The starting design was a nanobody modelled against a histidine kinase domain-containing protein from Nitrosopumilales, with its CDR loops lying across a largely loop-built surface.

Target: MPTADVKISCDPIRMTLVFTNLLTNAIDAINGSGAISVKVKQTKNKIIIDFENSGPTIPQDIMEKIFDPLFTTKSNGTGLGLPTCKKIVRQHNGDISVKNNPTTFTIELPQ

Starting nanobody: DVQLQASGGGSVQAGGSLRLSCVASQNNIKFSFMGWYRQVPGSQRERVALIYQGNINYAGSVEGRFTISRDNAKNSIYLQMNNLKPEDSAVYYCRAHNSYDYWGQGTQVTVSS

Here is the predicted structure of the unmutated complex.
């Protein structure tokens, strides 16, 4: 993983909340047993950050809906809901997505 | 190998309340998702309330009246149903997911006008 400085034009408080939420989701998913990996890649125009975990998959019919604004958060200790994370990422001209095998949340941000 | 046991259904008058429970047979199995669905004969199962890691979704028809909750220690979910209406009458099924979908056998809710 490169350790060189990666500079992103963003509101650092809001973006930190997004990253923290995705890490907390990954930790909760493995529930004390498994692996978490955070990978950062740079392309010419984008920074791509993958939050992988070895925990359970997400049902396919739910995957697109977990970011929809109609998903309200009743937090038991989490700071943000996933729709709010998507809103913040989109406000930074980025995108957030999810896939299985392994369960991975991906943030794309412009450089 | 995982069994979901749903319970708490019954008959109530309109305006009444019921609390549904769904417990997984093994409390050491981790689920990414749990939720409640319902089905009226001749229709597809419809979403009622879902939980994914603190993210909760309600069908519009039940929002404000139903509350879903989850107890990870007991590997269970609950559905508190208040202000019940005749259109809430259905068989209620719980669902849990890890790499496979698991469904409970269902519990009947009947609401009289």
């Amino acid at each position: 993983m490169p350790t060189a400085d990666v500079k992103i034009s963003c509101d650092p408080i809001r973006m930190t909340l997004v990253f923290t939420n995705l890490l907390t989701n990954a930790i909760d998913a493995i529930n004390g047993s498994g692996a978490i990996s955070v990978k950062v890649k740079q392309t010419k125009n984008k920074i791509i950050i993958d939050f992988e975990n070895s925990g359970p998959t997400i049902p396919q019919d739910i995957m697109e809906k977990i970011f929809d604004p109609l998903f309200t958060t009743k937090s038991n200790g989490t700071g943000l809901g996933l729709p709010t994370c998507k809103k913040i990422v989109r406000q930074h001209n980025g995108d957030i997505s999810v896939k299985n095998n392994p369960t991975t949340f991906t943030i794309e941000l412009p450089q | 190998d995982v069994q979901l046991q749903a319970s708490g259904g019954g008959s109530v008058q309109a305006g009444g309340s019921l609390r549904l429970s769904c417990v997984a047979s093994q409390n050491n199995i981790k689920f990414s998702f749990m939720g409640w669905y319902r089905q009226v004969p001749g229709s597809q199962r419809e979403r009622v309330a879902l939980i994914y890691q603190g993210n909760i979704n309600y069908a519009g028809s039940v929002e404000g009246r139903f509350t879903i909750s989850r107890d990870n220690a007991k590997n269970s979910i609950y559905l508190q149903m208040n202000n019940l209406k005749p259109e809430d009458s259905a068989v209620y099924y719980c669902r849990a997911h890890n790499s496979y979908d698991y469904w409970g056998q269902g519990t009947q809710v009947t609401v009289s006008s």

Numbering is sequential along each chain, without an antibody scheme. CDR1 and CDR3 met the target's P56–I62 stretch, while CDR2 reached toward target I66, F71, T72 and L82. All structures and binding outcomes here were computed, and none was measured. Each step mutated the working design, the best one so far.

## Step 1: positions 54 and 95

G54→D replaced a CDR2 glycine that grazed target T73 and K74, and R95→H removed a CDR3 salt bridge to target D61. Predicted binding was greatly reduced, and no reliable pose emerged. Histidine is shorter than arginine and mostly neutral, so it probably could not hold that charge pair, though losing glycine's flexibility may also have hurt.

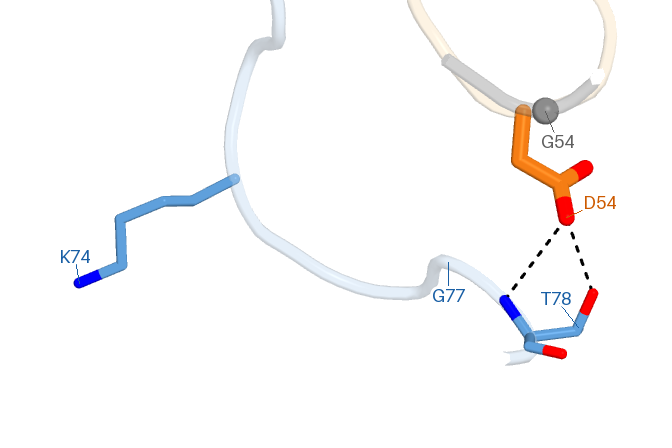
G54→D near target K74, G77 and T78, with the old side chain gray, the new one orange and target residues blue. Dashes in these pictures mark polar contacts in a single prediction; the text goes by what most predictions agree on, which may be fewer bonds.

## Step 2: positions 97 and 99

H97→V and S99→Q both fell in CDR3. H97 had hydrogen-bonded to target T57 and lain against I58 and P59, while S99 only brushed T57. Predicted affinity decreased sharply, leaving the complex unresolved. Valine has no side-chain hydrogen-bonding group, making it the likelier cause.

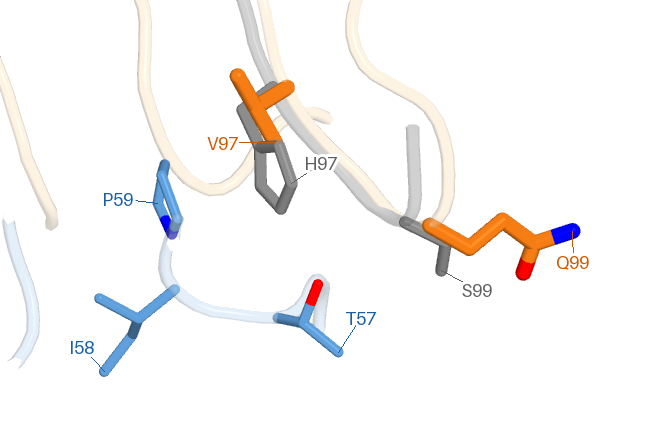
H97→V and S99→Q beside target T57, I58 and P59.

## Step 3: positions 52 and 98

Y52→K changed a CDR2 ring resting on target I58, I66, L82 and F105. N98→H changed a CDR3 residue that touched target P56 and bonded to T57 through its backbone. The pair greatly reduced predicted binding and gave no dependable placement. A charge among hydrophobic side chains was a plausible cost.

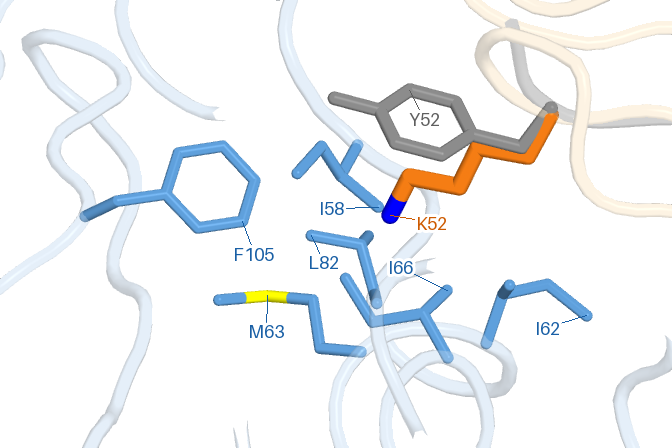
Y52→K, laid onto the earlier design's pose, among target I58, I62, I66, L82 and F105.

## Step 4: positions 55 and 97

N55→L replaced a CDR2 residue that touched target F71 and L82 and hydrogen-bonded to the L82 backbone. H97→F altered the partner of target T57. Predicted binding was reduced, with the pose uncertain. Both mutations gave up polar groups, and phenylalanine's ring could not supply histidine's hydrogen bond.

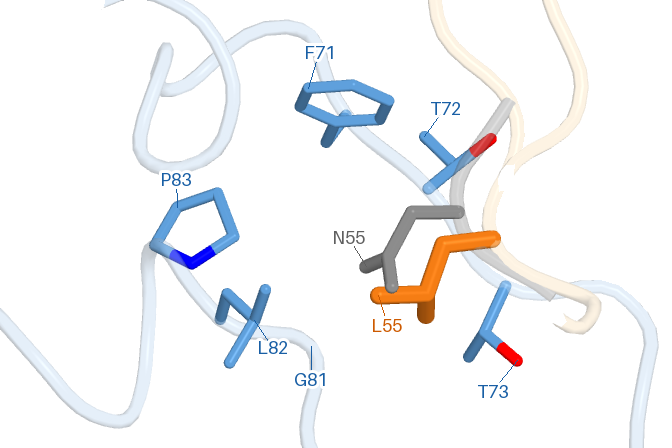
N55→L near target F71, T72, L82 and P83.

## Step 5: positions 54 and 97

G54→D, at the edge of target T73 and K74, was now paired with H97→Q, over target T57–P59. A large decrease in predicted affinity followed, without a trustworthy pose. Glutamine can hydrogen-bond but lacks a flat ring, so shape may matter at 97, although the aspartate could equally have been responsible.

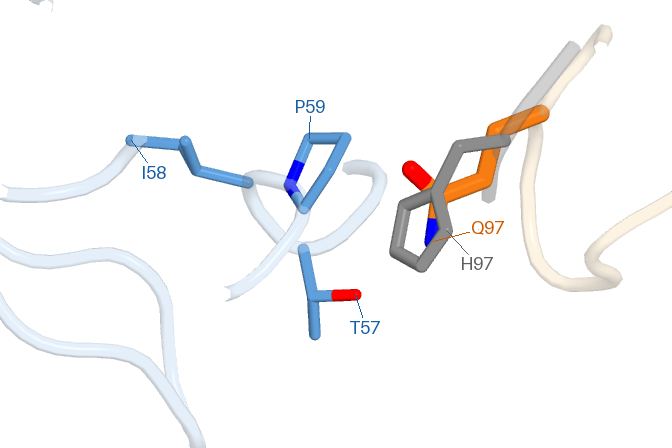
H97→Q beside target T57, I58 and P59.

## Step 6: positions 53 and 98

Q53→G removed a CDR2 side chain touching target N25, and N98→S shortened the one against target P56. Predicted affinity decreased, and the nanobody could not be placed reliably. Both mutations offered less surface for packing, and glycine may have loosened CDR2.

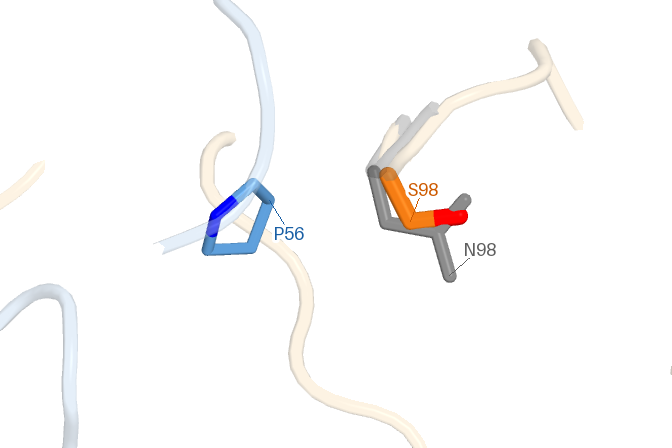
N98→S next to target P56.

## Step 7: positions 33 and 97

F33→V shrank a CDR1 residue lying on target P59 and I62, while H97→I replaced the histidine bonded to target T57. Predicted binding was greatly reduced, with no settled pose. Valine may have been too short, and isoleucine could not make the side-chain hydrogen bond.

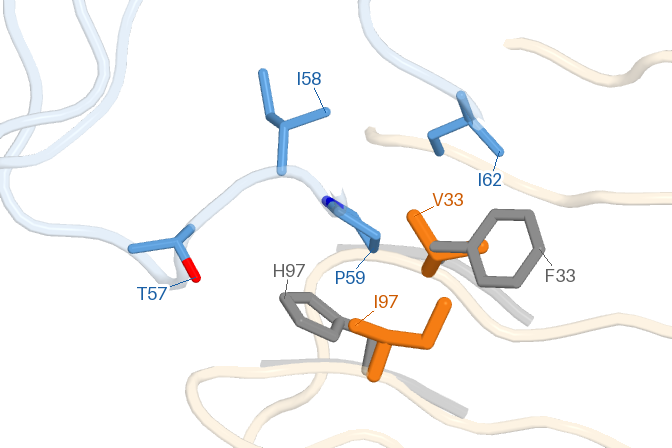
H97→I and F33→V around target T57, I58, P59 and I62.

## Step 8: positions 52 and 53

Y52→H put a smaller ring where tyrosine met target I58, I66, L82 and F105, and Q53→Y put a ring where glutamine met target N25. Predicted binding was essentially unchanged, so the working design stood. H52 retained only target I66, but Y53 spread over target N25, A29, I58 and F105, apparently covering what its neighbour had given up.

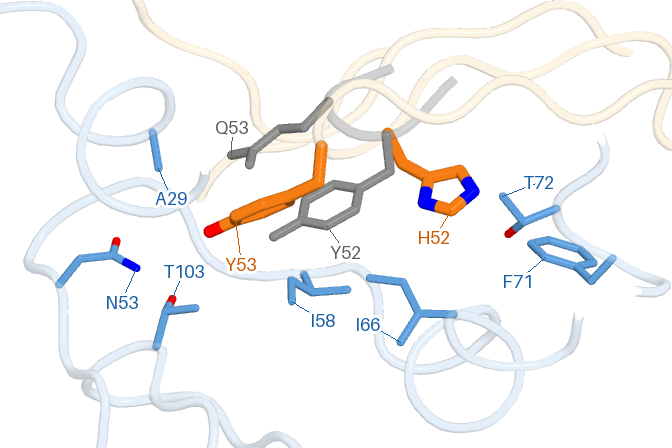
Q53→Y and Y52→H among target A29, I58, I66, F71 and T72.

## Step 9: positions 33 and 50

F33→D replaced the ring on target P59 and I62, and L50→K replaced a CDR2 leucine in faint contact with I62. Predicted affinity decreased steeply, and no credible pose remained. Both mutations brought charge toward a nonpolar patch, where shedding water would probably go unrepaid.

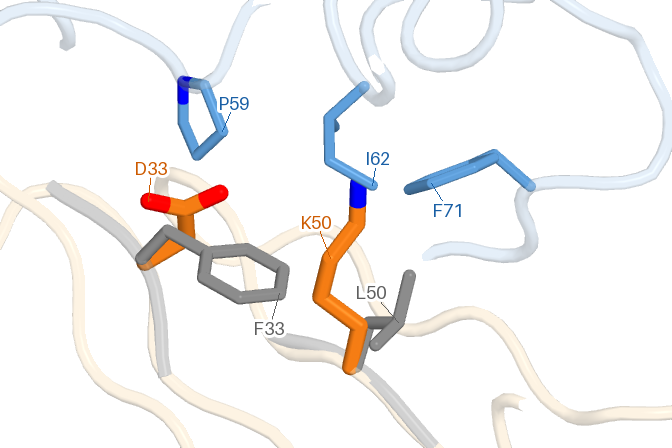
F33→D and L50→K, laid onto the earlier design's pose, near target P59, I62 and F71.

## Step 10: positions 52 and 99

Y52→F removed the hydroxyl from the ring on target I58, I66, L82 and F105, and S99→N lengthened a residue that skimmed target T57. Predicted affinity held about level, and neither mutation was kept. N99 hydrogen-bonded to target T57, including its backbone, while F52 kept target I66 and L82. CDR2 traded several contacts, including the loss of Q53's with target N25, so gains and losses may have cancelled.

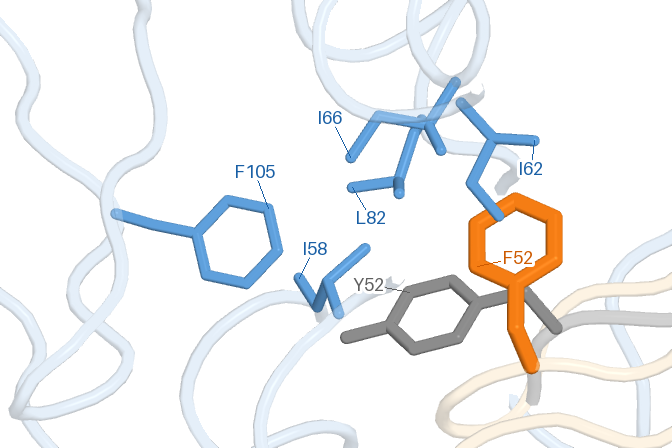
Y52→F among target I58, I62, I66, L82 and F105.

## Step 11: positions 32 and 50

S32→N changed a CDR1 serine that touched target P56 and bonded to the T57 backbone. L50→I reshaped the residue just reaching target I62. Predicted binding was about the same, and the pair was set aside. N32 bonded to the target P56 backbone instead and I50 met target F71, but N55 lost its bond to target L82, suggesting an even exchange.

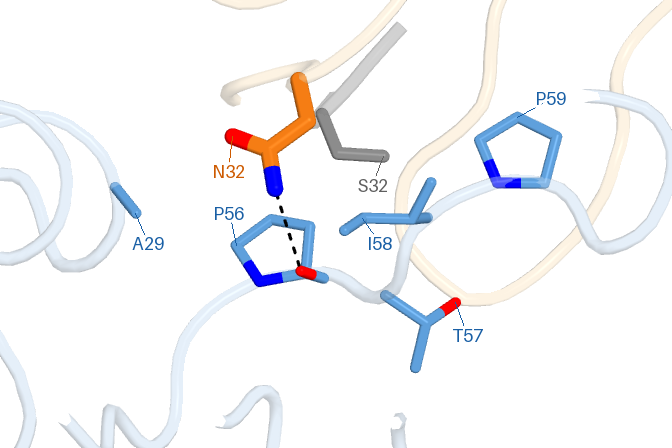
S32→N near target A29, P56, T57 and P59.

## Step 12: positions 57 and 95

N57→A trimmed a CDR2 contact with target F71, and R95→L removed the charge facing target D61. The result was a large reduction in predicted binding and an unresolved complex. As in step 1, the salt bridge seemed a likely loss, though again it was not tested alone.

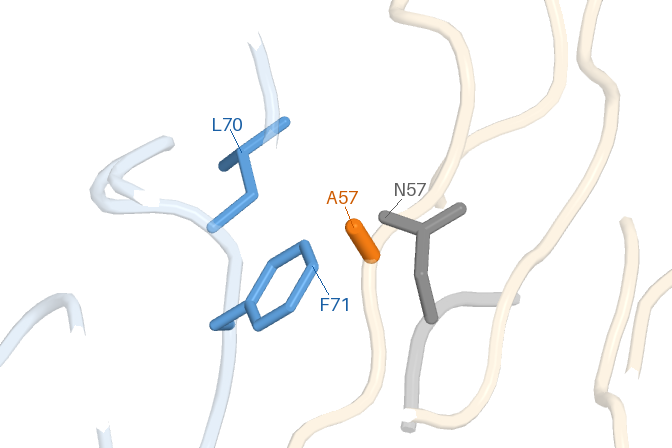
N57→A beside target L70 and F71.

## Step 13: positions 56 and 57

I56→N changed a CDR2 residue that touched target K74 and bonded to T72 through its backbone. N57→E changed its neighbour on target F71. Predicted affinity decreased, and the pose became unreliable. Weaker nonpolar packing at 56, or a poorer fit against the target's ring at 57, could account for it.

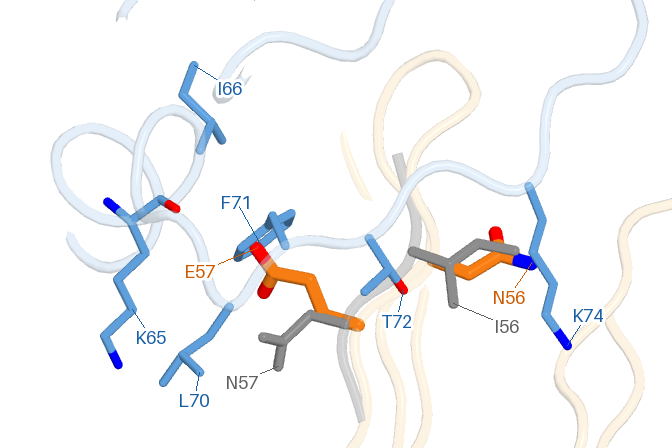
N57→E and I56→N, laid onto the earlier design's pose, near target K65, F71, T72 and K74.

## Step 14: positions 53 and 55

Q53→L replaced the contact with target N25, and N55→S shortened the residue on target F71 and L82. With predicted binding unchanged, the working design stayed as it was. L53 still touched target N25 and S55 kept F71, so the lost bond to the target L82 backbone appeared dispensable here.

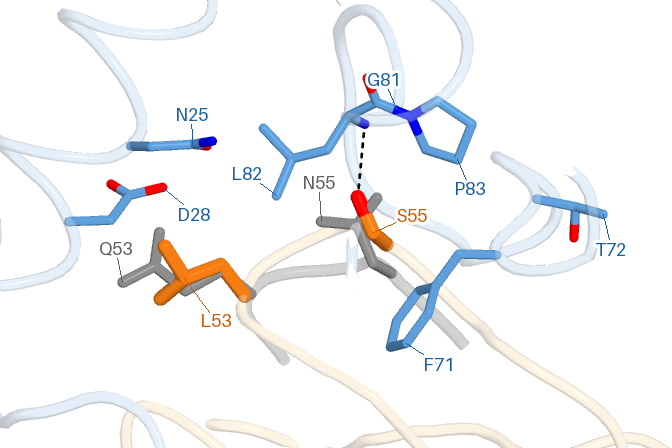
N55→S and Q53→L near target N25, F71 and L82.

## Step 15: positions 53 and 99

Q53→M changed the residue on target N25, and S99→N again changed the one skimming target T57. Predicted binding was improved, and both mutations entered the working design. M53 kept target N25 and reached I58 and F105, as suits a flexible nonpolar chain. N99 hydrogen-bonded to both the side chain and backbone of target T57. CDR2 also shifted, with Y52 leaving target L82 and N57 bonding to the target F71 backbone. Since N99 had brought no net gain alongside F52, the benefit may have depended on the combination.

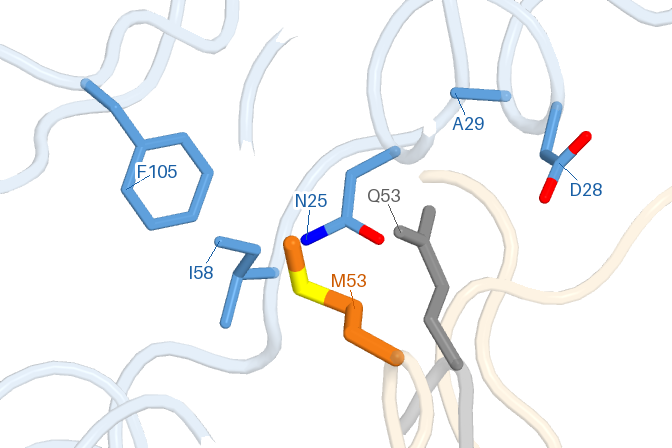
Q53→M among target N25, A29, I58 and F105.

## Step 16: positions 32 and 52

S32→E replaced the serine at target P56 and T57, and Y52→R replaced the ring now lying on target I62, I66 and F71. Predicted affinity decreased markedly, with no convincing pose. Like lysine earlier, arginine brought charge to a hydrophobic site, and glutamate may have crowded the target backbone.

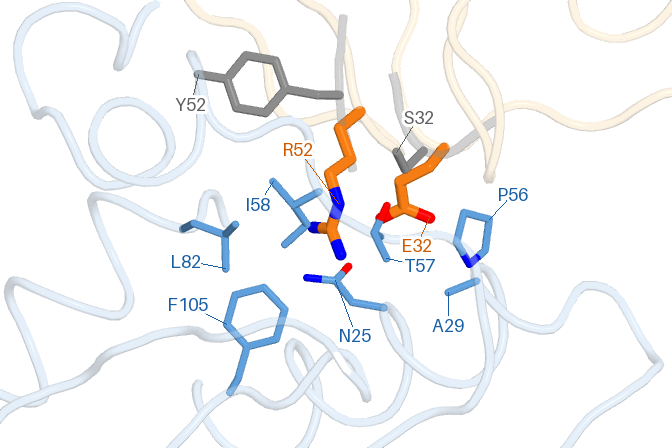
Y52→R and S32→E near target P56, T57, I58, L82 and F105.

## Step 17: positions 30 and 33

K30→Y changed a CDR1 lysine that touched target N31 and bonded to the D28 backbone. F33→L changed the ring on target P59 and I62. Predicted affinity increased greatly, and both mutations were carried forward. Y30 lay across target D28, A29, N31 and P56, while L33 preserved the contacts with P59 and I62. Tyrosine's broader footprint was the likelier source of the gain, though it was not isolated. The gain came despite framework R47 now sitting near the like-charged target K65.

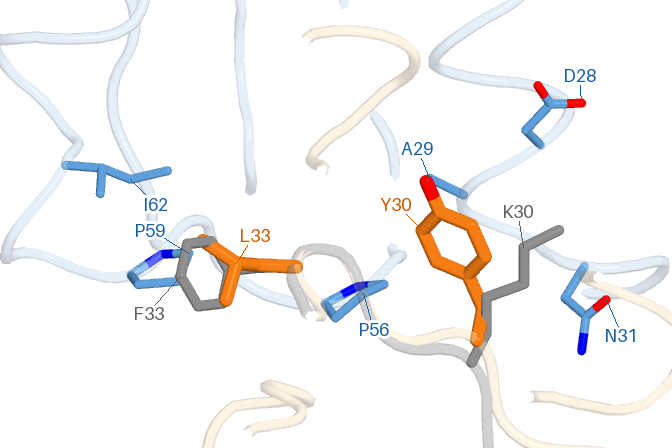
K30→Y and F33→L against target D28, A29, N31, P56, P59 and I62.

## Step 18: positions 52 and 58

Y52→F removed the hydroxyl from a ring that touched target I62, I66, F71 and T72 and hydrogen-bonded to T72. Y58→R changed a CDR2 residue with no lasting target contact. Predicted binding was improved, and both were kept. F52 retained the packing without the hydrogen bond, and R58 likewise made no stable contact, so the contacts did not explain the gain.

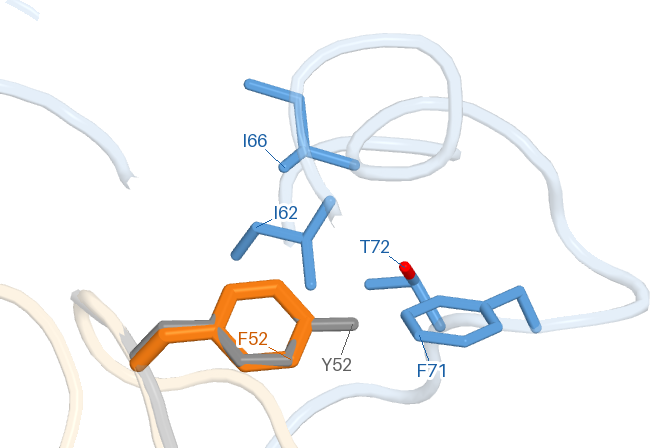
Y52→F against target I62, I66, F71 and T72.

## The resulting design

The best design overall carried K30→Y, F33→L, Y52→F, Q53→M, Y58→R and S99→N. Its interface was modelled with confidence, and its predicted binding was greatly improved over the start.

Final nanobody: DVQLQASGGGSVQAGGSLRLSCVASQNNIYFSLMGWYRQVPGSQRERVALIFMGNINRAGSVEGRFTISRDNAKNSIYLQMNNLKPEDSAVYYCRAHNNYDYWGQGTQVTVSS

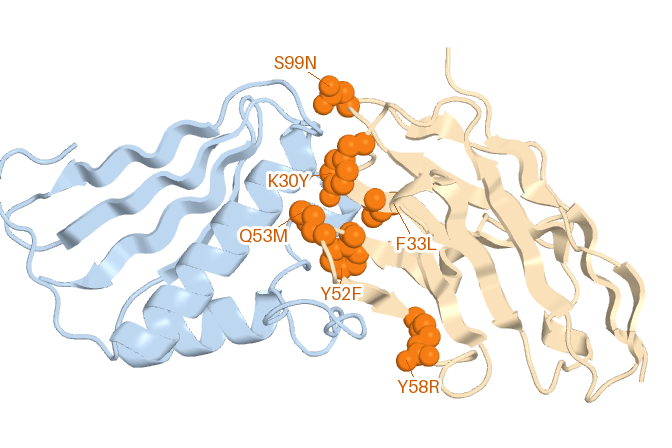
The whole final complex, with the target pale blue, the binder pale orange and side chains that differ from the start as orange spheres.

## What the predictions favor

Mutations always came in pairs, so single-position preferences remain inferences. The predictions favor an uncharged ring at binder 52 against target I62, I66 and F71, leucine or phenylalanine at 33 over target P59 and I62, and methionine at 53 reaching target I58. At 30, they favor a broad tyrosine across target D28, A29, N31 and P56.

Around that packing, they favor binder S32, H97 and N99 hydrogen-bonding to target T57, and R95 pairing with target D61. Binder G54 through N57 are best left to follow the target's F71–T78 loop, largely through backbone bonds, although serine was tolerated at 55.

The changes to avoid are charge at binder 32, 33, 50, 52 or 54, a side chain as short as valine at 33, and removal of the side chain at 53. Every variant that replaced G54, R95, H97 or N98, or altered N57, also had reduced predicted binding.